# Minibinder design against a lasso peptide biosynthesis protein

The target is a lasso peptide biosynthesis protein from Hyphomicrobiales, possibly a single domain of it.

Target sequence: MPDSLHAIAASVRTFLEPAWRHWQPGAKPPSKNTCGRSSLFLERVLRHEGYEARWTNGIPRLGEDAPELGPFGFFDGTRWESHAWVECDGLIVDVTADQFGAPPVLVTPTTDPRYGARTLDTASPEAVAARQRTVDELWRGWGTR

Starting binder: MKFEDVVGYSAEKERAMLKGLSNDDLQEIADAAEEEYKNGKKYSKKDLIQLREVAYIVIQDNQ

In silico complex, binder last:
């Protein structure tokens, strides 16, 4: 299971790298600022492969009750970052966390304390619709790779 | 656009004002709001919490 997910995620990441460089020439790393689009595409690939994959998002919060470190997004060792990834079968599958210093492909349990998910409409139908054209274009390319 | 230009509006207006900024610029706004939250007395803490959250929402929108 985890080995298969890692292999698919690695393939998806390799496929995405030219698109990342096209969208943001010179970005370092090329995955920077691509997590929403990349993980939504990854969700589609994993669902096509038969996984019950779910696009998942988190944004950091600063609130009256516990303001400094929101438990949402990705914790890079210093602060929580806005992030998107895929969850399936109790695992996180992430191909863009290297923008925060993590490995380029990360398959890890949903209990990993670096990840925190709370719904704030960032995974809403509107968020999906906003990215749908890009994901459809990637999907067409994936089919002819 | 600077932090001072955006703080204190409604969340909806802040999101519209921040649309089109780069994620680096949005991160600077979020960091400024956090700094004022921790060390400042000039702005409402509620306004600072809101702006930081809206900046991160727009960051997410760009990804």
């Amino acid at each position: 299971m985890p080995d298969s997910l890692h292999a698919i995620a690695a393939s998806v990441r390799t496929f995405l790298e030219p698109a990342w460089r096209h969208w943001q020439p010179g970005a370092k790393p090329p995955s920077k600022n691509t997590c929403g689009r990349s993980s939504l595409f990854l969700e589609r690939v994993l669902r096509h492969e038969g996984y019950e994959a779910r696009w998942t998002n988190g944004i950091p919060r600063l609130g009256e009750d516990a303001p400094e470190l929101g438990p949402f997004g990705f914790f890079d060792g210093t602060r929580w970052e806005s992030h998107a990834w895929v969850e399936c079968d109790g695992l996180i599958v992430d191909v863009t966390a290297d923008q925060f210093g993590a490995p380029p492909v990360l398959v890890t349990p949903t209990t990993d304390p670096r990840y925190g998910a709370r719904t704030l409409d960032t995974a809403s139908p509107e968020a999906v619709a906003a990215r749908q054209r890009t994901v459809d274009e990637l999907w067409r390319g994936w089919g002819t790779r | 656009m600077k932090f001072e230009d955006v703080v204190g509006y409604s969340a909806e207006k802040e999101r519209a004002m921040l649309k089109g900024l780069s994620n680096d610029d949005l991160q600077e706004i979020a960091d400024a709001a956090e700094e004022e939250y921790k060390n400042g007395k000039k702005y409402s803490k509620k306004d600072l919490i809101q702006l930081r959250e809206v900046a991160y929402i727009v960051i997410q929108d760009n990804q």

All binding outcomes here are computed from structures that are themselves predicted, and nothing is measured.

1. The first mutant carries Y37V, I57S, I59L and N62L, and is predicted to bind far worse than the starting design, which remains the incumbent. It cannot be placed reliably on the target. Of the binder residues replaced, only Tyr37 in helix 2 makes a substantial contact, against target Leu62, and valine may be too short to keep it.

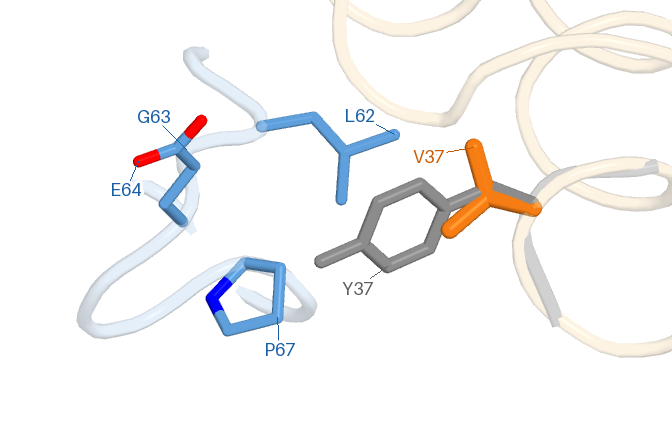
Y37V laid onto the incumbent's pose near target Leu62 and Gly63, with the old side chain gray, the new one orange and target residues blue. Here and below, any dashes link polar atoms that lie close in one sampled model; the text follows the consensus of the predictions, so the two can differ.

2. With I49F and Q63E, predicted binding is greatly reduced. In the incumbent, Ile49 of helix 3 rests against target Leu62 and Gly63, while the terminal Gln63 hydrogen-bonds, backbone to backbone, with target Gly36 and Arg37. The mutant has no dependable pose, so the effects of added bulk and added charge cannot be separated.

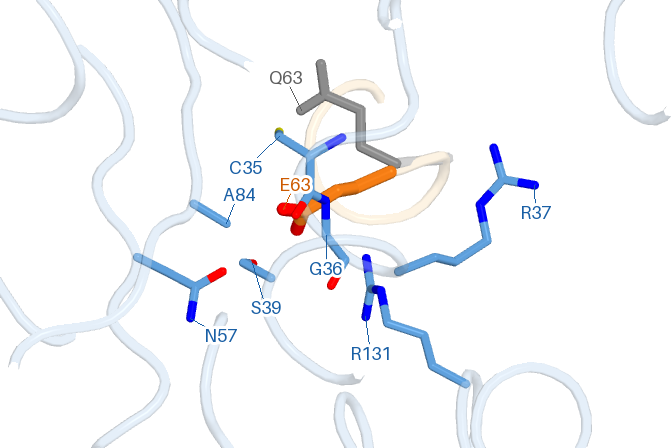
Q63E laid onto the incumbent's pose near target Cys35, Gly36 and Arg37.

3. Combining N23D and D31H with I49F and Q63E makes the modelled interface deteriorate sharply, again leaving the binding mode uncertain. Binder Asn23 originally hydrogen-bonds to target Asn33, and binder Asp31 forms a salt bridge with target Arg79. A mostly neutral histidine would probably replace that acid poorly.

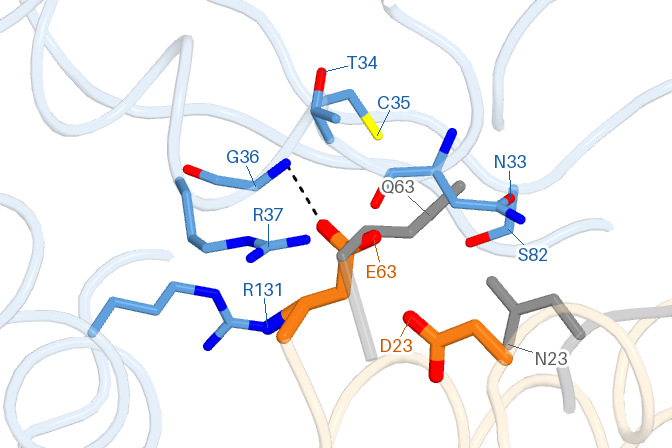
Q63E and N23D with target Asn33, Cys35, Gly36 and Arg37.

4. E34D, I49V, R52N and E53D are expected to reduce affinity severely. No convincing complex emerges. Each mutation shortens a side chain, which may pull binder positions 49 and 52 away from target Leu62 and strain the salt bridge from position 53 to target Arg61.

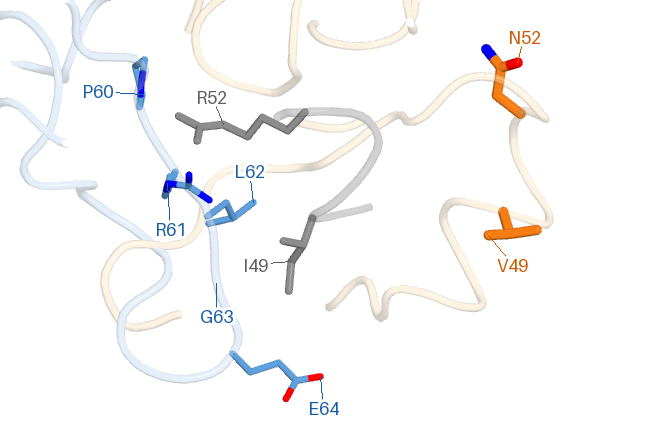
R52N and I49V laid onto the incumbent's pose beside target Pro60 through Glu64.

5. The mutant with E34T, I49K, R52Y and Q63E is predicted to bind better and becomes the incumbent. Where binder Arg52 meets only target Leu62, Tyr52 lies along Pro60, Arg61 and Leu62, suggesting that a broad ring suits this loop. Binder Thr34 settles against target Leu62 as Lys49 largely withdraws, and binder Glu63 adds hydrogen bonds to target Ser82 and Arg37. Binder Gln60 trades its bonds to target Gly58 and Ser82 for one to Asn57, and binder Glu53 loses its salt bridge. No single mutation can take the credit.

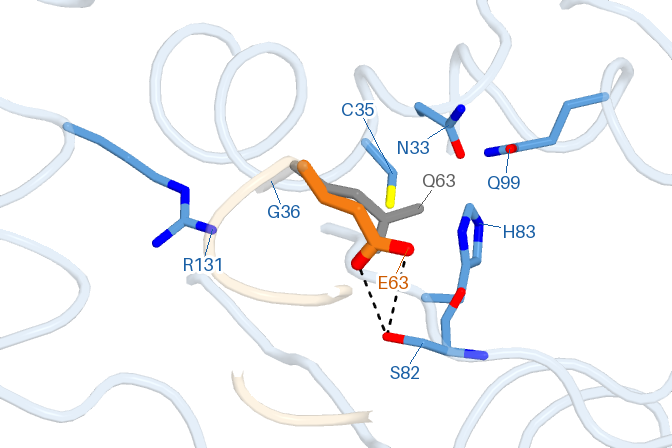
Q63E with target Asn33, Cys35, Gly36 and Ser82.

6. A33G and Y52H strongly reduce predicted binding, and the binder's position becomes uncertain. Histidine may cover target Pro60 through Leu62 less well than the larger tyrosine. Binder Ala33 only grazes target Leu62, but glycine there could loosen helix 2.

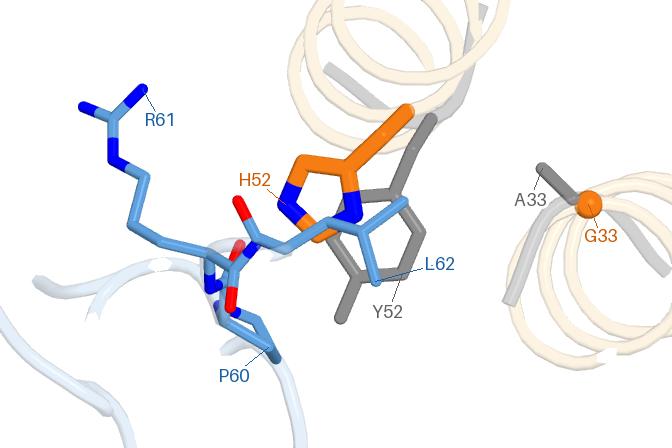
Y52H and A33G laid onto the incumbent's pose beside target Pro60, Arg61 and Leu62.

7. With D24Q and T34I, the modelled interface deteriorates badly, and no reliable pose is found. Glutamine lacks the charge that pairs binder Asp24 with target Lys32, a plausible cost. Isoleucine may also fit against target Leu62 differently from threonine.

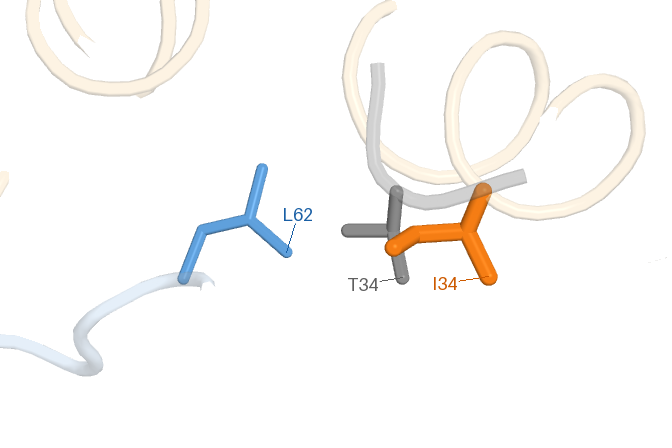
T34I laid onto the incumbent's pose next to target Leu62.

8. A11P, Y56K and E63Q are expected to enhance affinity greatly, and all are carried forward. Binder Tyr56 lies against target Ile59, Pro60 and Ser82. Its replacement, lysine, keeps the Pro60 contact, forms a salt bridge with target Glu81 and hydrogen-bonds to the backbone of target Trp80, while its own backbone bonds to Ser82. A long hydrocarbon stem with a charged tip seems to suit this mixed surface, though the mutation is not tested alone. The restored binder Gln63 bonds to the backbone of target Ser82, and binder Glu53 and Ile57 gain contact with target Arg61 and Ile59, respectively. Pro11, in binder helix 1, makes no lasting target contact.

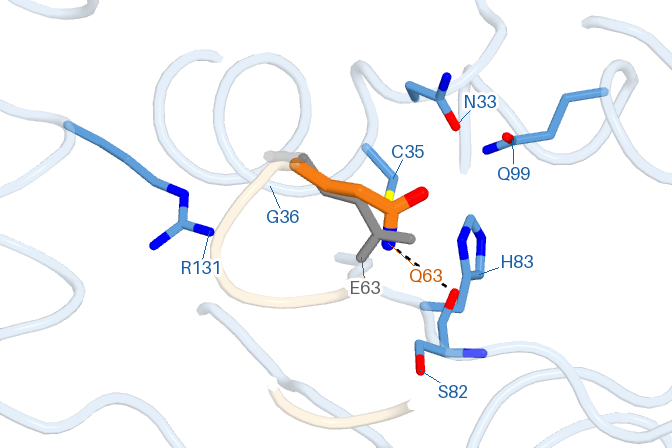
E63Q with target Asn33, Cys35, Gly36 and Ser82.

9. The A33S, K49E, K56R and I59T mutant is predicted to bind much worse. Binder Arg56 retains the lysine's interactions, binder Glu49 touches target Leu62 and Gly63, and binder positions 33 and 59 stay peripheral. These contacts do not explain the drop.

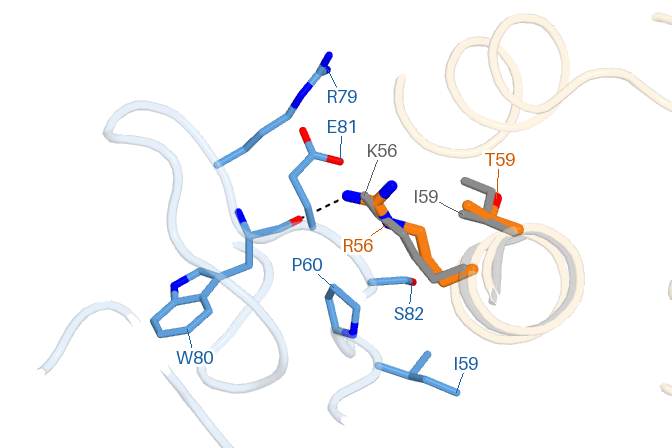
K56R and I59T with target Pro60, Trp80, Glu81 and Ser82.

10. E53D, I57M and I59L leave predicted binding much reduced. The shorter binder Asp53 bonds to the backbone of target Leu62 but lacks the salt bridge that the incumbent's Glu53 makes with target Arg61. Binder Met57 still meets target Ile59. Binder Lys56 and Gln63 lose their bonds to the backbones of target Trp80 and Ser82, so weaker polar anchoring may be responsible.

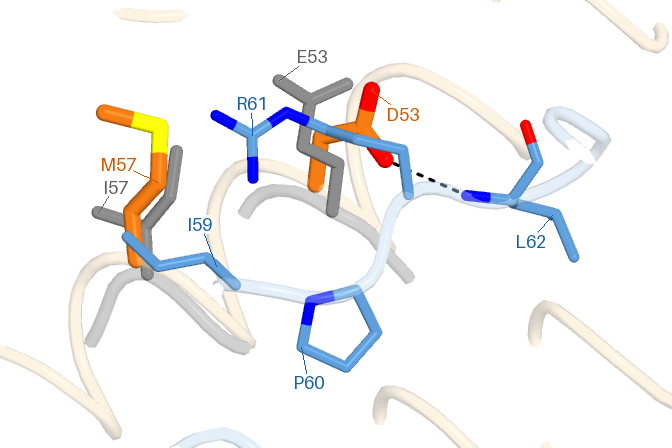
E53D and I57M beside target Ile59 through Leu62.

11. Together, D24N, E53D, K56R and Q63I are expected to reduce affinity. Binder position 24 loses its salt bridge to target Lys32, and this time Arg56 engages neither target Glu81 nor Trp80, although Asp53 does pair with target Arg61. Binder Ile63 keeps the backbone bonds to target Gly36 and Arg37, but its nonpolar side chain cannot hydrogen-bond to Ser82. The lost polar interactions probably outweigh its extra packing.

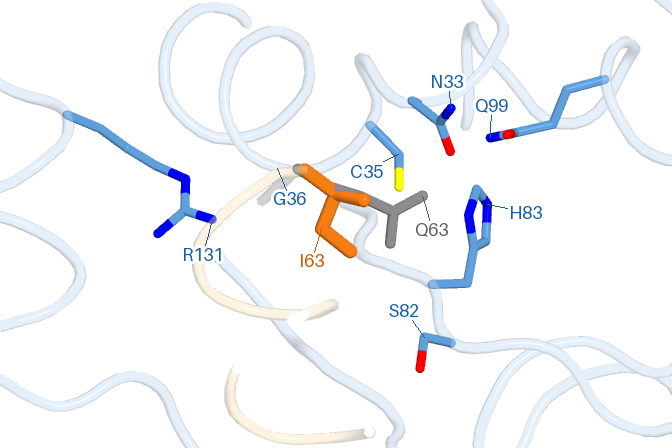
Q63I with target Asn33, Cys35, Ser82 and His83.

12. With Q27K and T34E, the modelled interface improves, giving a new incumbent. Binder Gln27 simply rests against target Arg79, whereas Lys27 forms a salt bridge with target Glu81, at the price of sitting near Arg79's like charge. The restored binder Glu34 keeps contact with target Leu62 and pairs with Arg79, which may offset that repulsion.

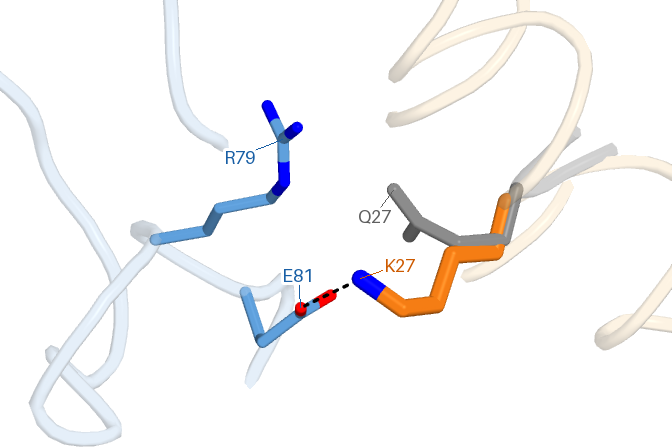
Q27K with target Arg79 and Glu81.

13. D31F and K56E reduce predicted binding steeply. Phenylalanine gives up binder Asp31's salt bridge to target Arg79 and finds no stable partner. The charge reversal at binder position 56 removes the links to target Glu81 and Trp80, and probably repels Glu81. The binder shifts, also breaking its salt bridge to target Lys32 and its backbone bond to target Gly36.

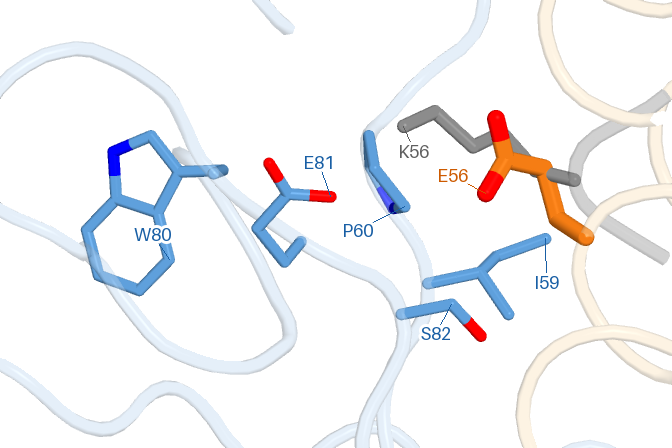
K56E with target Ile59, Trp80, Glu81 and Ser82.

14. A mutant bearing D24Y, D31Q, Y37M and D61Y is predicted to bind far worse and has no trustworthy placement. It removes the acids that pair with target Lys32 and Arg79, as well as the ring lying on target Leu62 and Gly63. Any of these losses could matter, while binder Asp61 has only a glancing contact with target Arg131 to lose.

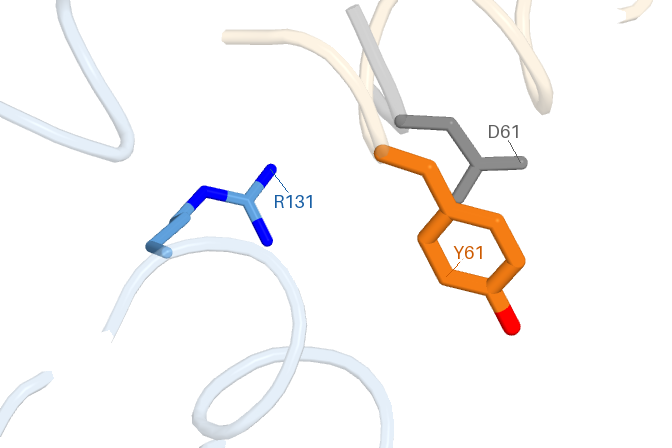
D61Y next to target Arg131.

15. D31Q, Y52V and I57Y cause a large deterioration of the modelled interface. Binder Gln31 touches target Arg79 without a salt bridge, and binder Lys27 no longer pairs with target Glu81. Binder Val52 meets target Leu69 instead of Pro60 through Leu62, consistent with that stretch favoring a larger side chain. Binder Tyr57 preserves the contact with target Ile59.

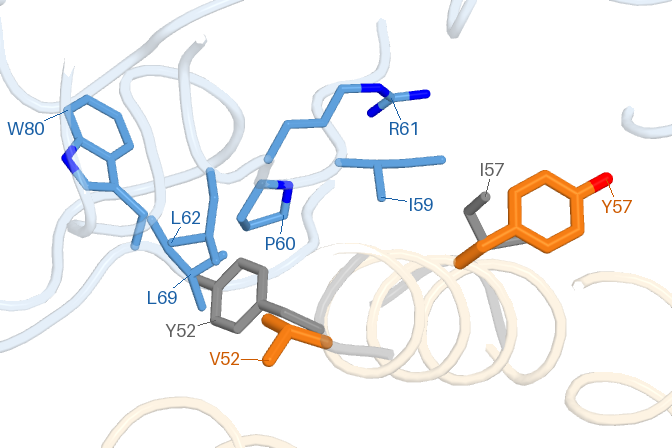
Y52V and I57Y with target Ile59 through Leu62 and Leu69.

16. For D24Y, K49E, Y52E and E53L, predicted binding is greatly reduced. Binder Tyr24 and Glu52 make no sustained contact, forfeiting the salt bridge to target Lys32 and the ring's fit along target Pro60 through Leu62. Binder Leu53 finds a broad patch that includes target Pro67, Leu69 and Phe72, but this apparently does not compensate.

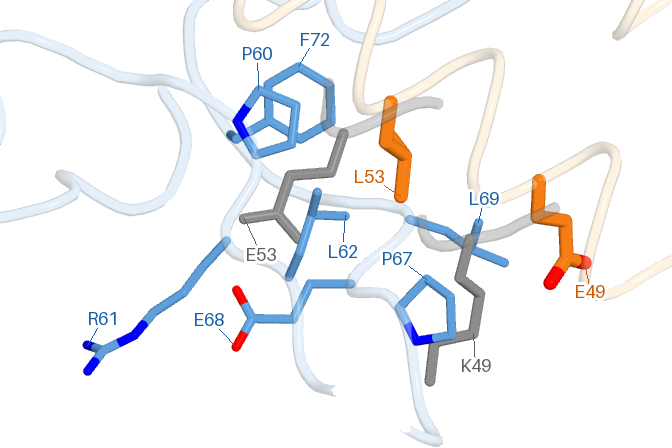
E53L and K49E with target Leu62, Pro67, Leu69 and Phe72.

Mutant 12 is the best design overall and is predicted to bind far better than the start, with a confidently modelled interface. It carries A11P, Q27K, I49K, R52Y and Y56K, positions 34 and 63 having returned to their original residues.

Final binder: MKFEDVVGYSPEKERAMLKGLSNDDLKEIADAAEEEYKNGKKYSKKDLKQLYEVAKIVIQDNQ

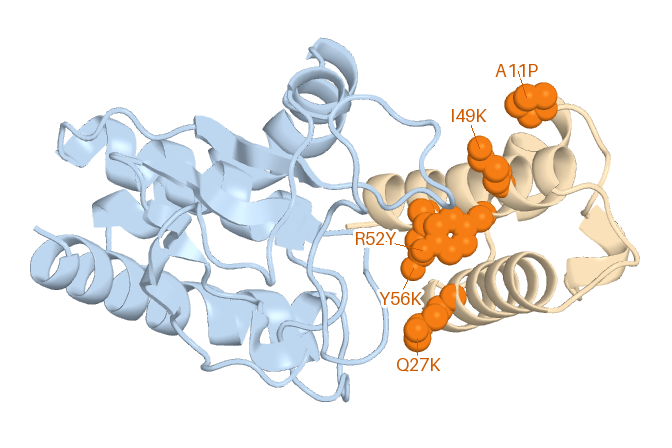
The final complex, with the target pale blue, the binder pale orange and side chains that differ from the start as orange spheres.

Because every mutant combines mutations, the preferences at individual positions are inferences. On binder helix 2, the predictions favor Asn23 against target Asn33 and a set of matched charges: Asp24 for target Lys32, Asp31 and Glu34 for target Arg79, and Lys27 for target Glu81. They favor tyrosines at binder positions 37 and 52 to cover the target loop around Leu62, with Glu53 reaching target Arg61. Lysine is preferred at binder position 56, where it engages target Pro60, Trp80 and Glu81 together. Near the binder's end, Gln60 supplies hydrogen bonds to target Asn57 and His83, and Gln63 to the backbones of target Gly36, Arg37 and Ser82.

The predictions disfavor removing the acids at binder positions 24 and 31, shrinking Tyr52, shortening Glu53 or placing an acid at position 56. Even the conservative K56R appears only in mutants predicted to bind worse, and added hydrophobic packing does not seem to make up for lost charge pairs and hydrogen bonds.